User: I have a nanobody and its target, a bacterial protein with a Bro-N domain. I'd like to go through changes to the nanobody one at a time and learn what makes it a better binder. Here are the sequences.
Target: MMKRDLIVFEHERFELTGYDVWMTAGEIASLLGVTIMKVRCIINRMRSQLAVNLDLISKYDLLESGYKDELYNLECVIAISYHVHTGLASEFRRWICDRVTRRKERAMIVYL
Starting nanobody: QVQLQESGGGVVGPGGSLRLACAFSGRTKSIVEMAWFRQTPGEERDFVAAIDLRRGYTSYGDFVEGRFTITRDNAKNTVNLQMNFLKPEDTADYYCAAFVEDDDGDPRWYWGQGTQVTVSS

Structure prediction before any mutation:
Amino acid sequence: MMKRDLIVFEHERFELTGYDVWMTAGEIASLLGVTIMKVRCIINRMRSQLAVNLDLISKYDLLESGYKDELYNLECVIAISYHVHTGLASEFRRWICDRVTRRKERAMIVYL
Amino acid sequence: QVQLQESGGGVVGPGGSLRLACAFSGRTKSIVEMAWFRQTPGEERDFVAAIDLRRGYTSYGDFVEGRFTITRDNAKNTVNLQMNFLKPEDTADYYCAAFVEDDDGDPRWYWGQGTQVTVSS
């Protein structure tokens, strides 16, 4: 069973658990305050429009539950967030942008 | 297992309203999310609305544009779709779906049989 990292919203803030972010549609839905079906519809639209190459930014792997599911990397999570119109999605996008642009505080590049 | 029964479809004029209901029964504590889809002949099903039963988040397809509202009634084990300002383009078969996740089984969607909505002038 492979360990993976997540982005979570806890204690009124976003947190990374590590460097290797891979999230399920359900985990992305929780992060962005939206339904699982909305996330899946966004992913299907992105795939059909060839807006991103999902084959390069998603994988199918074993979860802790013992069931395999599709996982989406940080780039994909960010892309999905731009199609979601919730308060959490807006704050998530702002949080990402802040982390990328904080030069004075030993800036860190968040995407991968 | 989970059983779904849709009701409330019918014929209405443009600008009218309808309220669809989906009664769910069986292993209902395993249901994570309920949704409505619609389908016109020869087309794939379109996402209409969904509600997360654990946290209450709702989502809608882009074409809804604020006209529909999904709600749940815990006392009756139903999920309702209030449809306002109906247009001829809303004419379709409407399907209720349930996403089930439990400790022992694979996650899956269960589907109802559908209810017809016709909007005609």
Where do the two meet?

Advisor: Mostly along one stretch of the target: Ser30 on a helix, the loop Gly33-Val34-Thr35, then the helix carrying Ile36, Met37, Lys38, Arg40, Cys41 and Arg45. A second loop, Tyr67 to Glu70, lies nearby. On the nanobody, numbered straight along the chain, Glu33 in CDR1 hydrogen-bonds through its side chain to the target's backbone at Ile36 and Met37. In and beside CDR2, Ala50 and Ser59 meet Thr35, Arg55 bonds to Ser30, Tyr57 covers Gly33 and Val34, and Asp62 forms a salt bridge with Lys38 and Arg45. Phe37 and Phe47 from the framework, with Trp109 from CDR3, press on Met37, while Phe99 in CDR3 sits against Ile36. All of this is modelled: the structures and every effect on binding discussed here are computed predictions, not measurements.

User: Let's take the starting design as the baseline. Rank the p.Ser59Tyr mutant against it: which is predicted to bind more strongly?

Advisor: The baseline, by a large predicted margin. Ser59, in CDR2, hydrogen-bonds to Thr35 of the target, both to its side chain and to its backbone, and also touches Lys38. With tyrosine there, the model finds no dependable placement, so no new contacts can be read. Tyrosine keeps a hydroxyl but adds a large ring, so size is the likely problem. The baseline is unchanged.

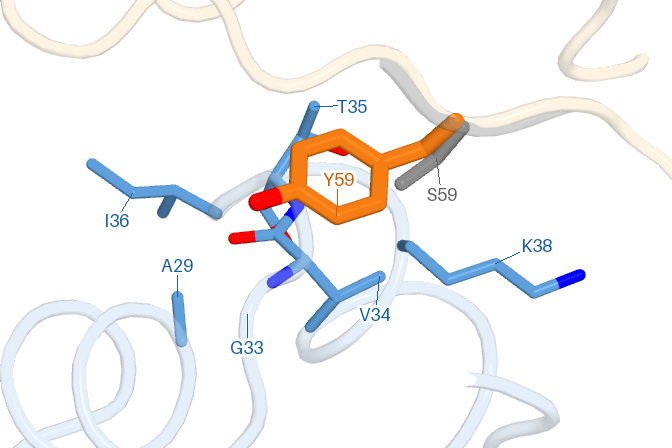
Close-up of p.Ser59Tyr laid onto the earlier design's pose, with the old side chain in gray, the new one in orange and target residues, including Thr35, Ile36 and Lys38, in blue. The close-ups each come from a single predicted structure, whose polar contacts are dashed; the description keeps to bonds found in a majority of the models.

User: Same position, p.Ser59Gly. In which direction is affinity predicted to shift?

Advisor: Downward, though less steeply than with tyrosine. Glycine has no side chain, so it cannot make serine's side-chain hydrogen bonds to Thr35, and losing them probably costs binding. The mutant's pose is itself uncertain, so that is an inference. The baseline still has Ser59.

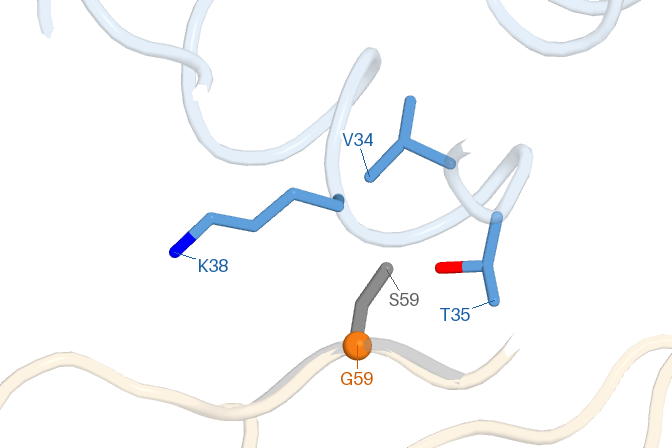
Close-up of p.Ser59Gly laid onto the earlier design's pose, with the target's Val34, Thr35 and Lys38.

User: Would a p.Ala50Thr mutant be expected to bind better or worse than the baseline?

Advisor: Far worse, according to the prediction. Ala50 is a small CDR2 residue resting against the target's Thr35 and Met37. Threonine is bulkier and adds a polar hydroxyl, and its position in the model can't be trusted. The likeliest reason is that there is little room for the extra bulk. Alanine stays.

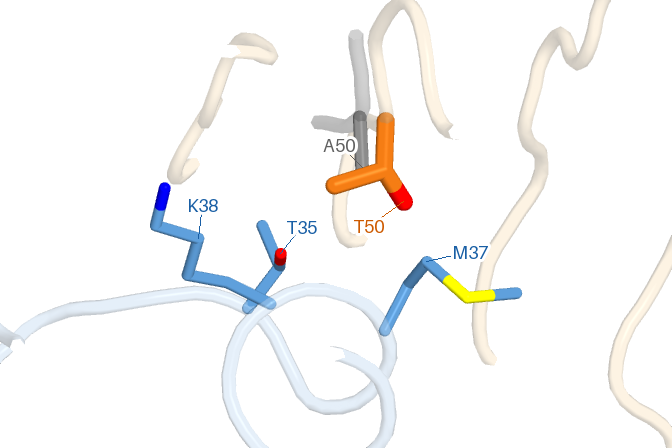
Close-up of p.Ala50Thr, with the target's Thr35, Met37 and Lys38.

User: Is predicted binding enhanced by p.Thr58His?

Advisor: No, it is essentially unaltered. Thr58, also in CDR2, only grazes the target's Thr35, and histidine does the same. A side chain at the margin of the contact probably has little influence, even when its size and chemistry change this much. The swap isn't carried forward.

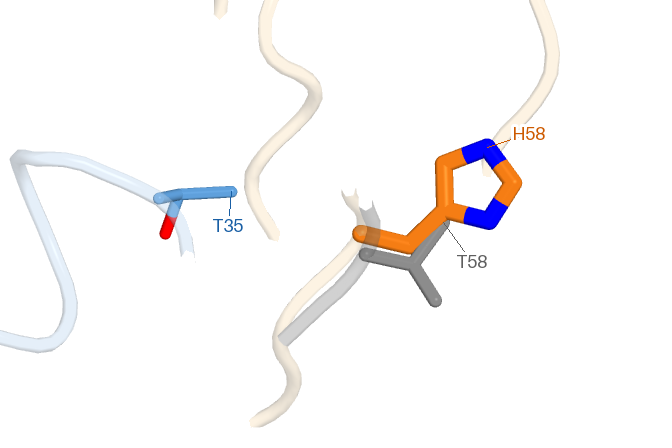
Close-up of p.Thr58His, with the target's Thr35.

User: Now CDR3. Is binding predicted to be impaired by p.Pro107Phe?

Advisor: Yes, impaired. The contacts don't explain why: Pro107 has no lasting contact with the target in the baseline, and the phenylalanine isn't placed with confidence. A rigid proline has become a large aromatic residue, but which part of that change matters can't be told from here. Pro107 remains in the baseline.

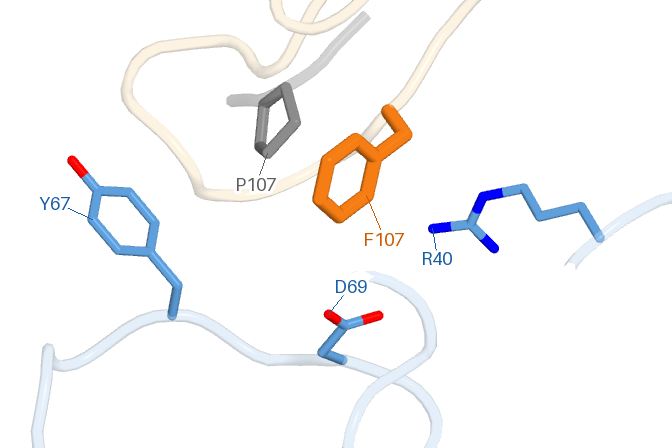
Close-up of p.Pro107Phe, with the target's Arg40, Tyr67 and Asp69.

User: Up, down or flat: predicted binding after p.Glu33Arg?

Advisor: Down, and by a lot. Glu33 is the CDR1 residue whose side chain hydrogen-bonds to the target's backbone at Ile36 and Met37, and it also lies against Thr35 and Ile36. Arginine swaps its negative charge for a positive one, and no reliable pose emerges. This part of the target carries Lys38, Arg40 and Arg45, so a positive charge is probably unwelcome. The baseline keeps Glu33.

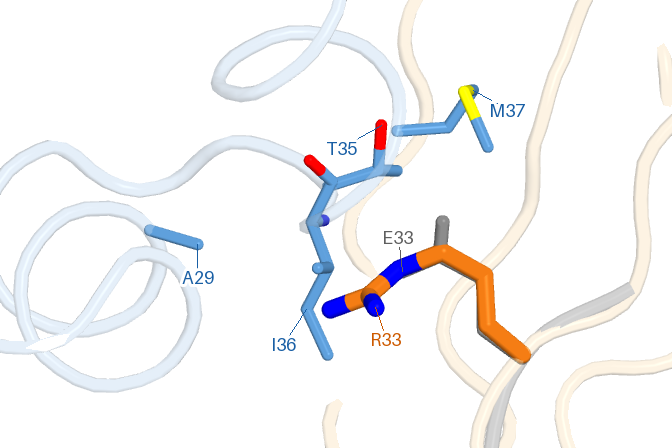
Close-up of p.Glu33Arg laid onto the earlier design's pose, with the target's Ala29, Thr35, Ile36 and Met37.

User: What about p.Glu33Leu? Rank it against the baseline: which is predicted to bind more strongly?

Advisor: The baseline again, by a wide predicted margin. Leucine is uncharged, so repulsion can't be the explanation this time. But it cannot form glutamate's side-chain hydrogen bonds to the backbone of Ile36 and Met37, and that loss is the likely cause. Its modelled position is also unreliable. Glu33 stays.

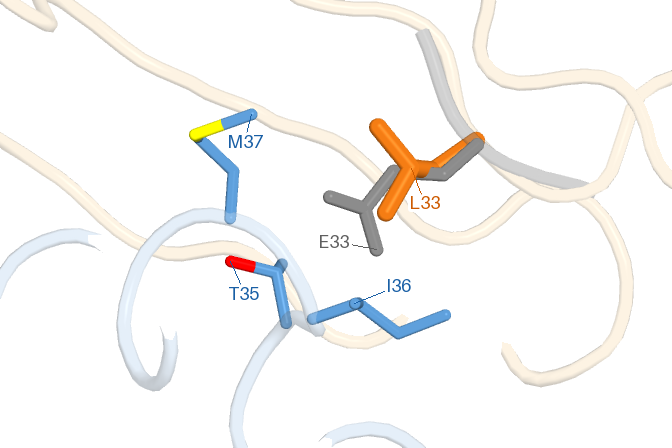
Close-up of p.Glu33Leu laid onto the earlier design's pose, with the target's Thr35, Ile36 and Met37.

User: In which direction is p.Asp52Asn predicted to shift affinity?

Advisor: Neither; affinity is expected to stay about the same. Asp52 in CDR2 has only a faint contact with the target's Thr35, and asparagine touches Thr35 and Ile36 just as lightly. Elsewhere, Arg55 no longer rests on Ser30 and Phe99 no longer rests on Ile36, yet the predicted ranking doesn't move. The baseline keeps Asp52.

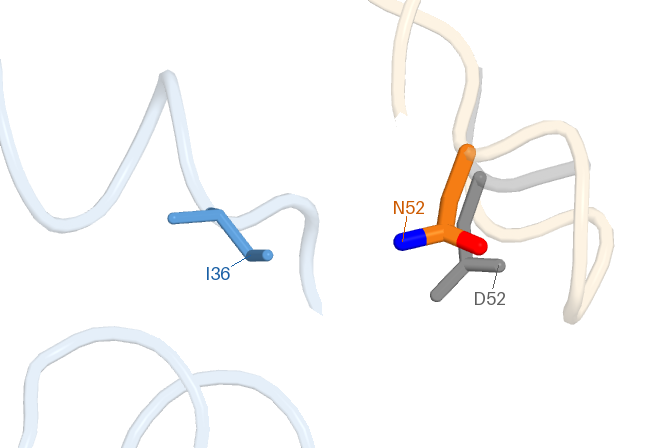
Close-up of p.Asp52Asn, with the target's Ile36.

User: Back to Ser59. Would p.Ser59Phe be expected to bind better or worse than the baseline?

Advisor: Much worse, the prediction says. Phenylalanine brings a ring as tyrosine did, but without the hydroxyl, so it gives up serine's hydrogen bonds to Thr35 as well as adding bulk. Its placement is not dependable either. Both large aromatic residues do very badly here, which suggests a tight spot. Ser59 is kept.

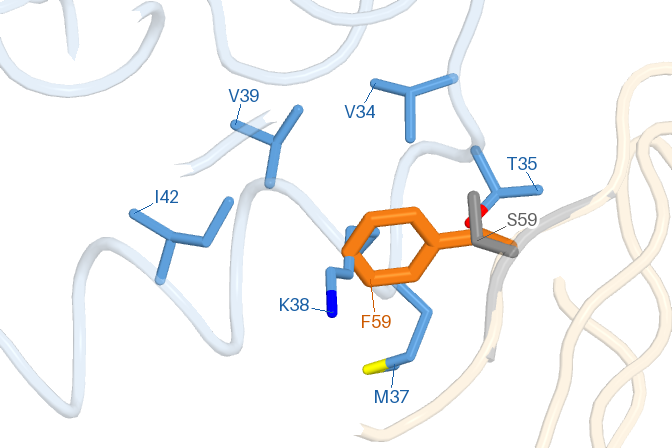
Close-up of p.Ser59Phe laid onto the earlier design's pose, with target residues including Val34, Thr35, Met37 and Lys38.

User: Is predicted binding enhanced by p.Glu101Arg, in CDR3?

Advisor: Yes, enhanced. Glu101 has no stable contact with the target, whereas Arg101 lies against the target's Tyr67. Asp69 and Glu70 are in the same loop, so replacing a negative charge with a positive one probably suits this area. This mutant becomes the new baseline, and later swaps are added to it.

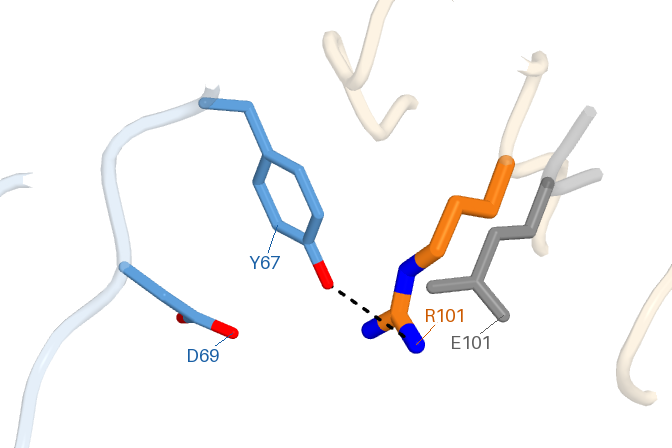
Close-up of p.Glu101Arg, with the target's Tyr67 and Asp69.

User: With Arg101 in place, is binding predicted to be impaired by p.Trp109Leu?

Advisor: Not at all; it is predicted to improve. Trp109 in CDR3 presses on the target's Met37, and the smaller leucine still does. Around it, Ala50 and Phe99 now reach Met37 too, and Phe99 also touches Arg40. A slimmer side chain may let its neighbors settle more closely around Met37. The baseline now carries Arg101 and Leu109.

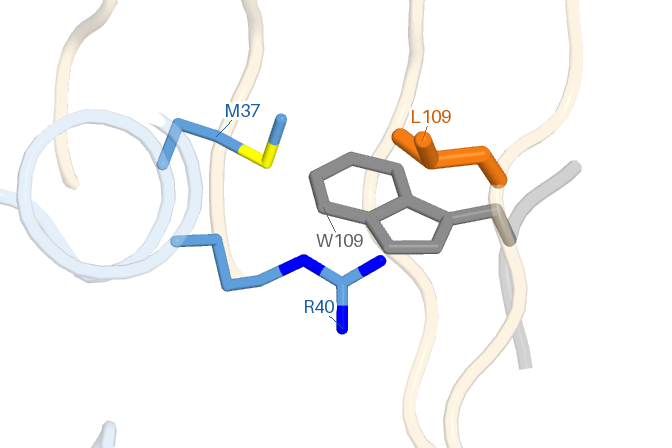
Close-up of p.Trp109Leu, with the target's Met37 and Arg40.

User: Try p.Asp52Asn again on this baseline. Up, down or flat?

Advisor: Flat, by the prediction. Asparagine, like aspartate, only skims Thr35. Other contacts do shift: Arg101 gains a hydrogen bond to the target's Tyr67 and Asp106 gains one to the target's Tyr60, while the backbone of Asp102 loses its bond to Tyr67. These may roughly offset one another. Asp52 stays, and the baseline is as before.

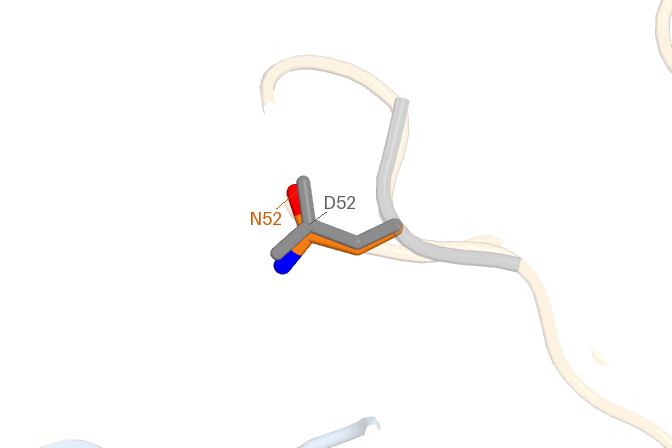
Close-up of p.Asp52Asn in the later baseline; no target residue is close enough to be drawn.

User: Rank p.Glu33Asp against the baseline: which is predicted to bind more strongly?

Advisor: The baseline. Aspartate keeps the negative charge and the side-chain hydrogen bonds to the backbone of Ile36 and Met37. It touches Thr35 and Met37 but no longer rests on Ile36. Nearby, Val32 picks up Ile36 and Phe37 picks up Cys41, while Phe47 lets go of Met37. Aspartate is one carbon shorter, so it probably fills the site less well. Glu33 stays.

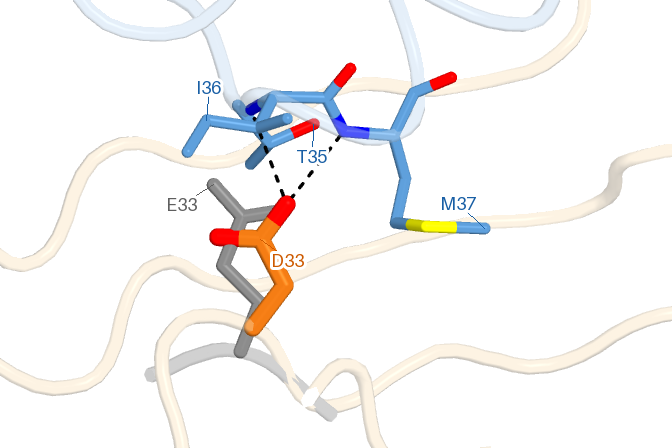
Close-up of p.Glu33Asp, with the target's Thr35, Ile36 and Met37.

User: In which direction is p.Ile51Thr, in CDR2, predicted to shift affinity?

Advisor: Neither direction. Ile51 has only a slight contact with the target's Thr35, and so does threonine, so exchanging an oily side chain for a more polar one probably matters little to the target. The backbone hydrogen bond from Asp102 to Tyr67 disappears, without a visible effect on the predicted ranking. Ile51 is retained.

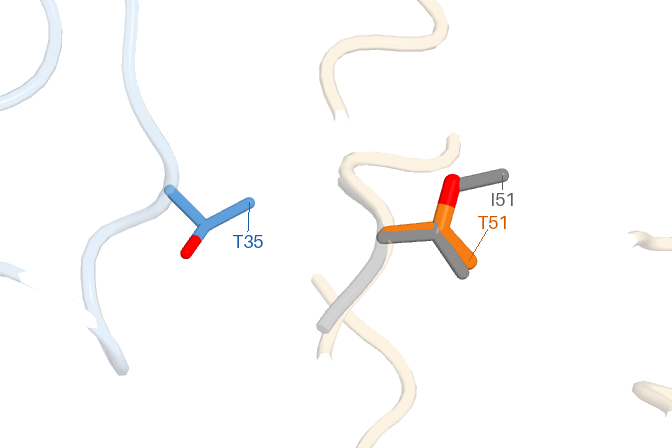
Close-up of p.Ile51Thr, with the target's Thr35.

User: Would p.Phe99Leu, in CDR3, be expected to bind better or worse than the baseline?

Advisor: Better, in the prediction. Phe99 rests on the target's Ile36, Met37 and Arg40; Leu99 keeps the first two and gives up Arg40. The backbone of Pro107 now hydrogen-bonds to Arg40, and Asp106 lies against Asp69, an uneasy pairing of two negative charges. Asp102's backbone bond to Tyr67 is lost. On balance, a compact, greasy leucine probably suits Ile36 and Met37 well. The baseline now carries Leu99, Arg101 and Leu109.

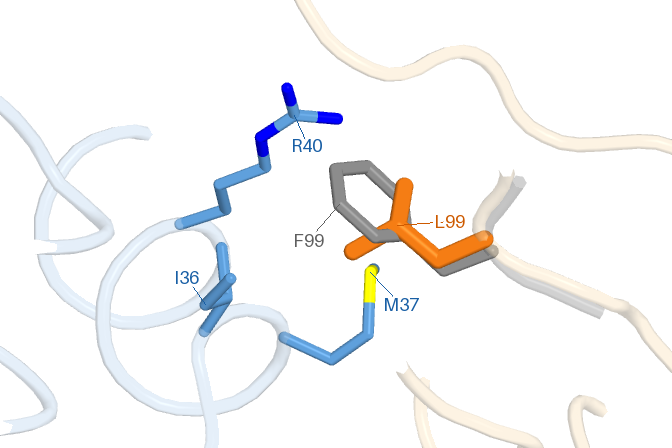
Close-up of p.Phe99Leu, with the target's Ile36, Met37 and Arg40.

User: And p.Glu33Asp on this baseline: is predicted binding enhanced?

Advisor: No, diminished. Aspartate again keeps the side-chain hydrogen bonds to the backbone of Ile36 and Met37, but here it loses glutamate's contacts with both Thr35 and Ile36. Phe37 gains Cys41, which evidently doesn't make up for it in the prediction. The shorter side chain is again the likely reason. Glu33 stays.

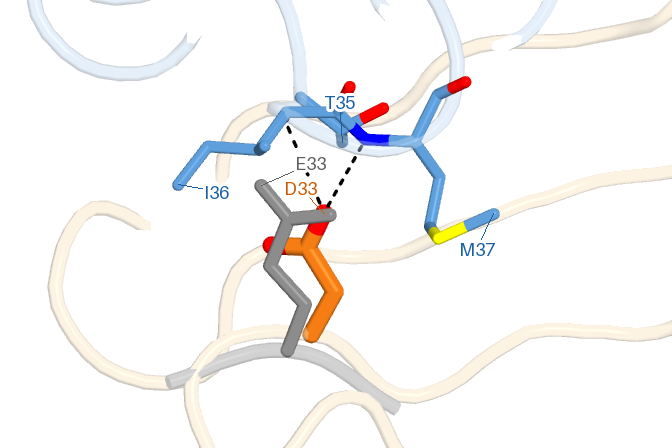
Close-up of p.Glu33Asp in the later baseline, with the target's Thr35, Ile36 and Met37.

User: So which design comes out on top?

Advisor: The one with p.Phe99Leu/p.Glu101Arg/p.Trp109Leu, predicted to bind far better than the starting design. Each swap was favored when it was added, though confidence in the final modelled interface is only moderate.
Final nanobody: QVQLQESGGGVVGPGGSLRLACAFSGRTKSIVEMAWFRQTPGEERDFVAAIDLRRGYTSYGDFVEGRFTITRDNAKNTVNLQMNFLKPEDTADYYCAALVRDDDGDPRLYWGQGTQVTVSS

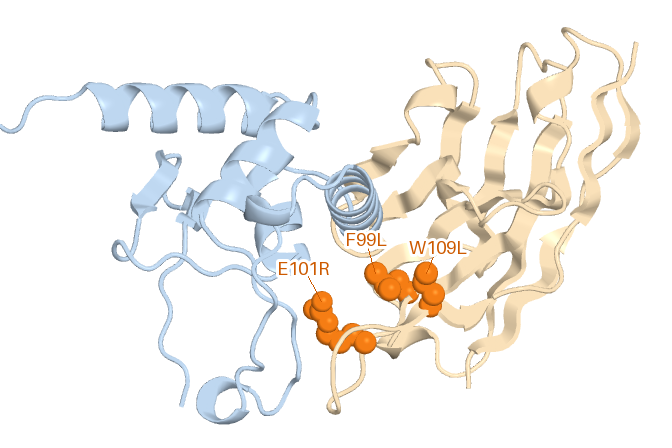
The whole final complex, with the target in pale blue, the nanobody in pale orange and the side chains that differ from the start as orange spheres.

User: What does this target want from a binder, then?

Advisor: The predictions favor a glutamate at position 33, with both its acid group and its full length: arginine and leucine fare very badly, and even aspartate falls short twice. At 59 they favor a small side chain that can hydrogen-bond to Thr35; glycine is too little, while tyrosine and phenylalanine are far too much. At 50, keep alanine, since threonine, the one alternative tried, does badly.

Against Ile36 and Met37, medium-sized greasy side chains do well: leucine is preferred to phenylalanine at 99 and to tryptophan at 109. At 101, arginine is preferred to glutamate near the Tyr67 loop, although its contact with Tyr67 is no longer among the main ones in the final model, so the reason is less certain than the preference.

Phe37, Phe47, Arg55, Tyr57, Tyr60 and Asp62 keep their contacts from the first model to the last. They look worth preserving, but none was varied, so their importance is untested even in computation. Positions 51, 52 and 58 tolerate the swaps tried, which makes them poor places to look for gains. Avoid phenylalanine at 107, even though the contacts don't say why. Above all, avoid bulk where CDR2 meets Thr35, and don't give up the acid at 33.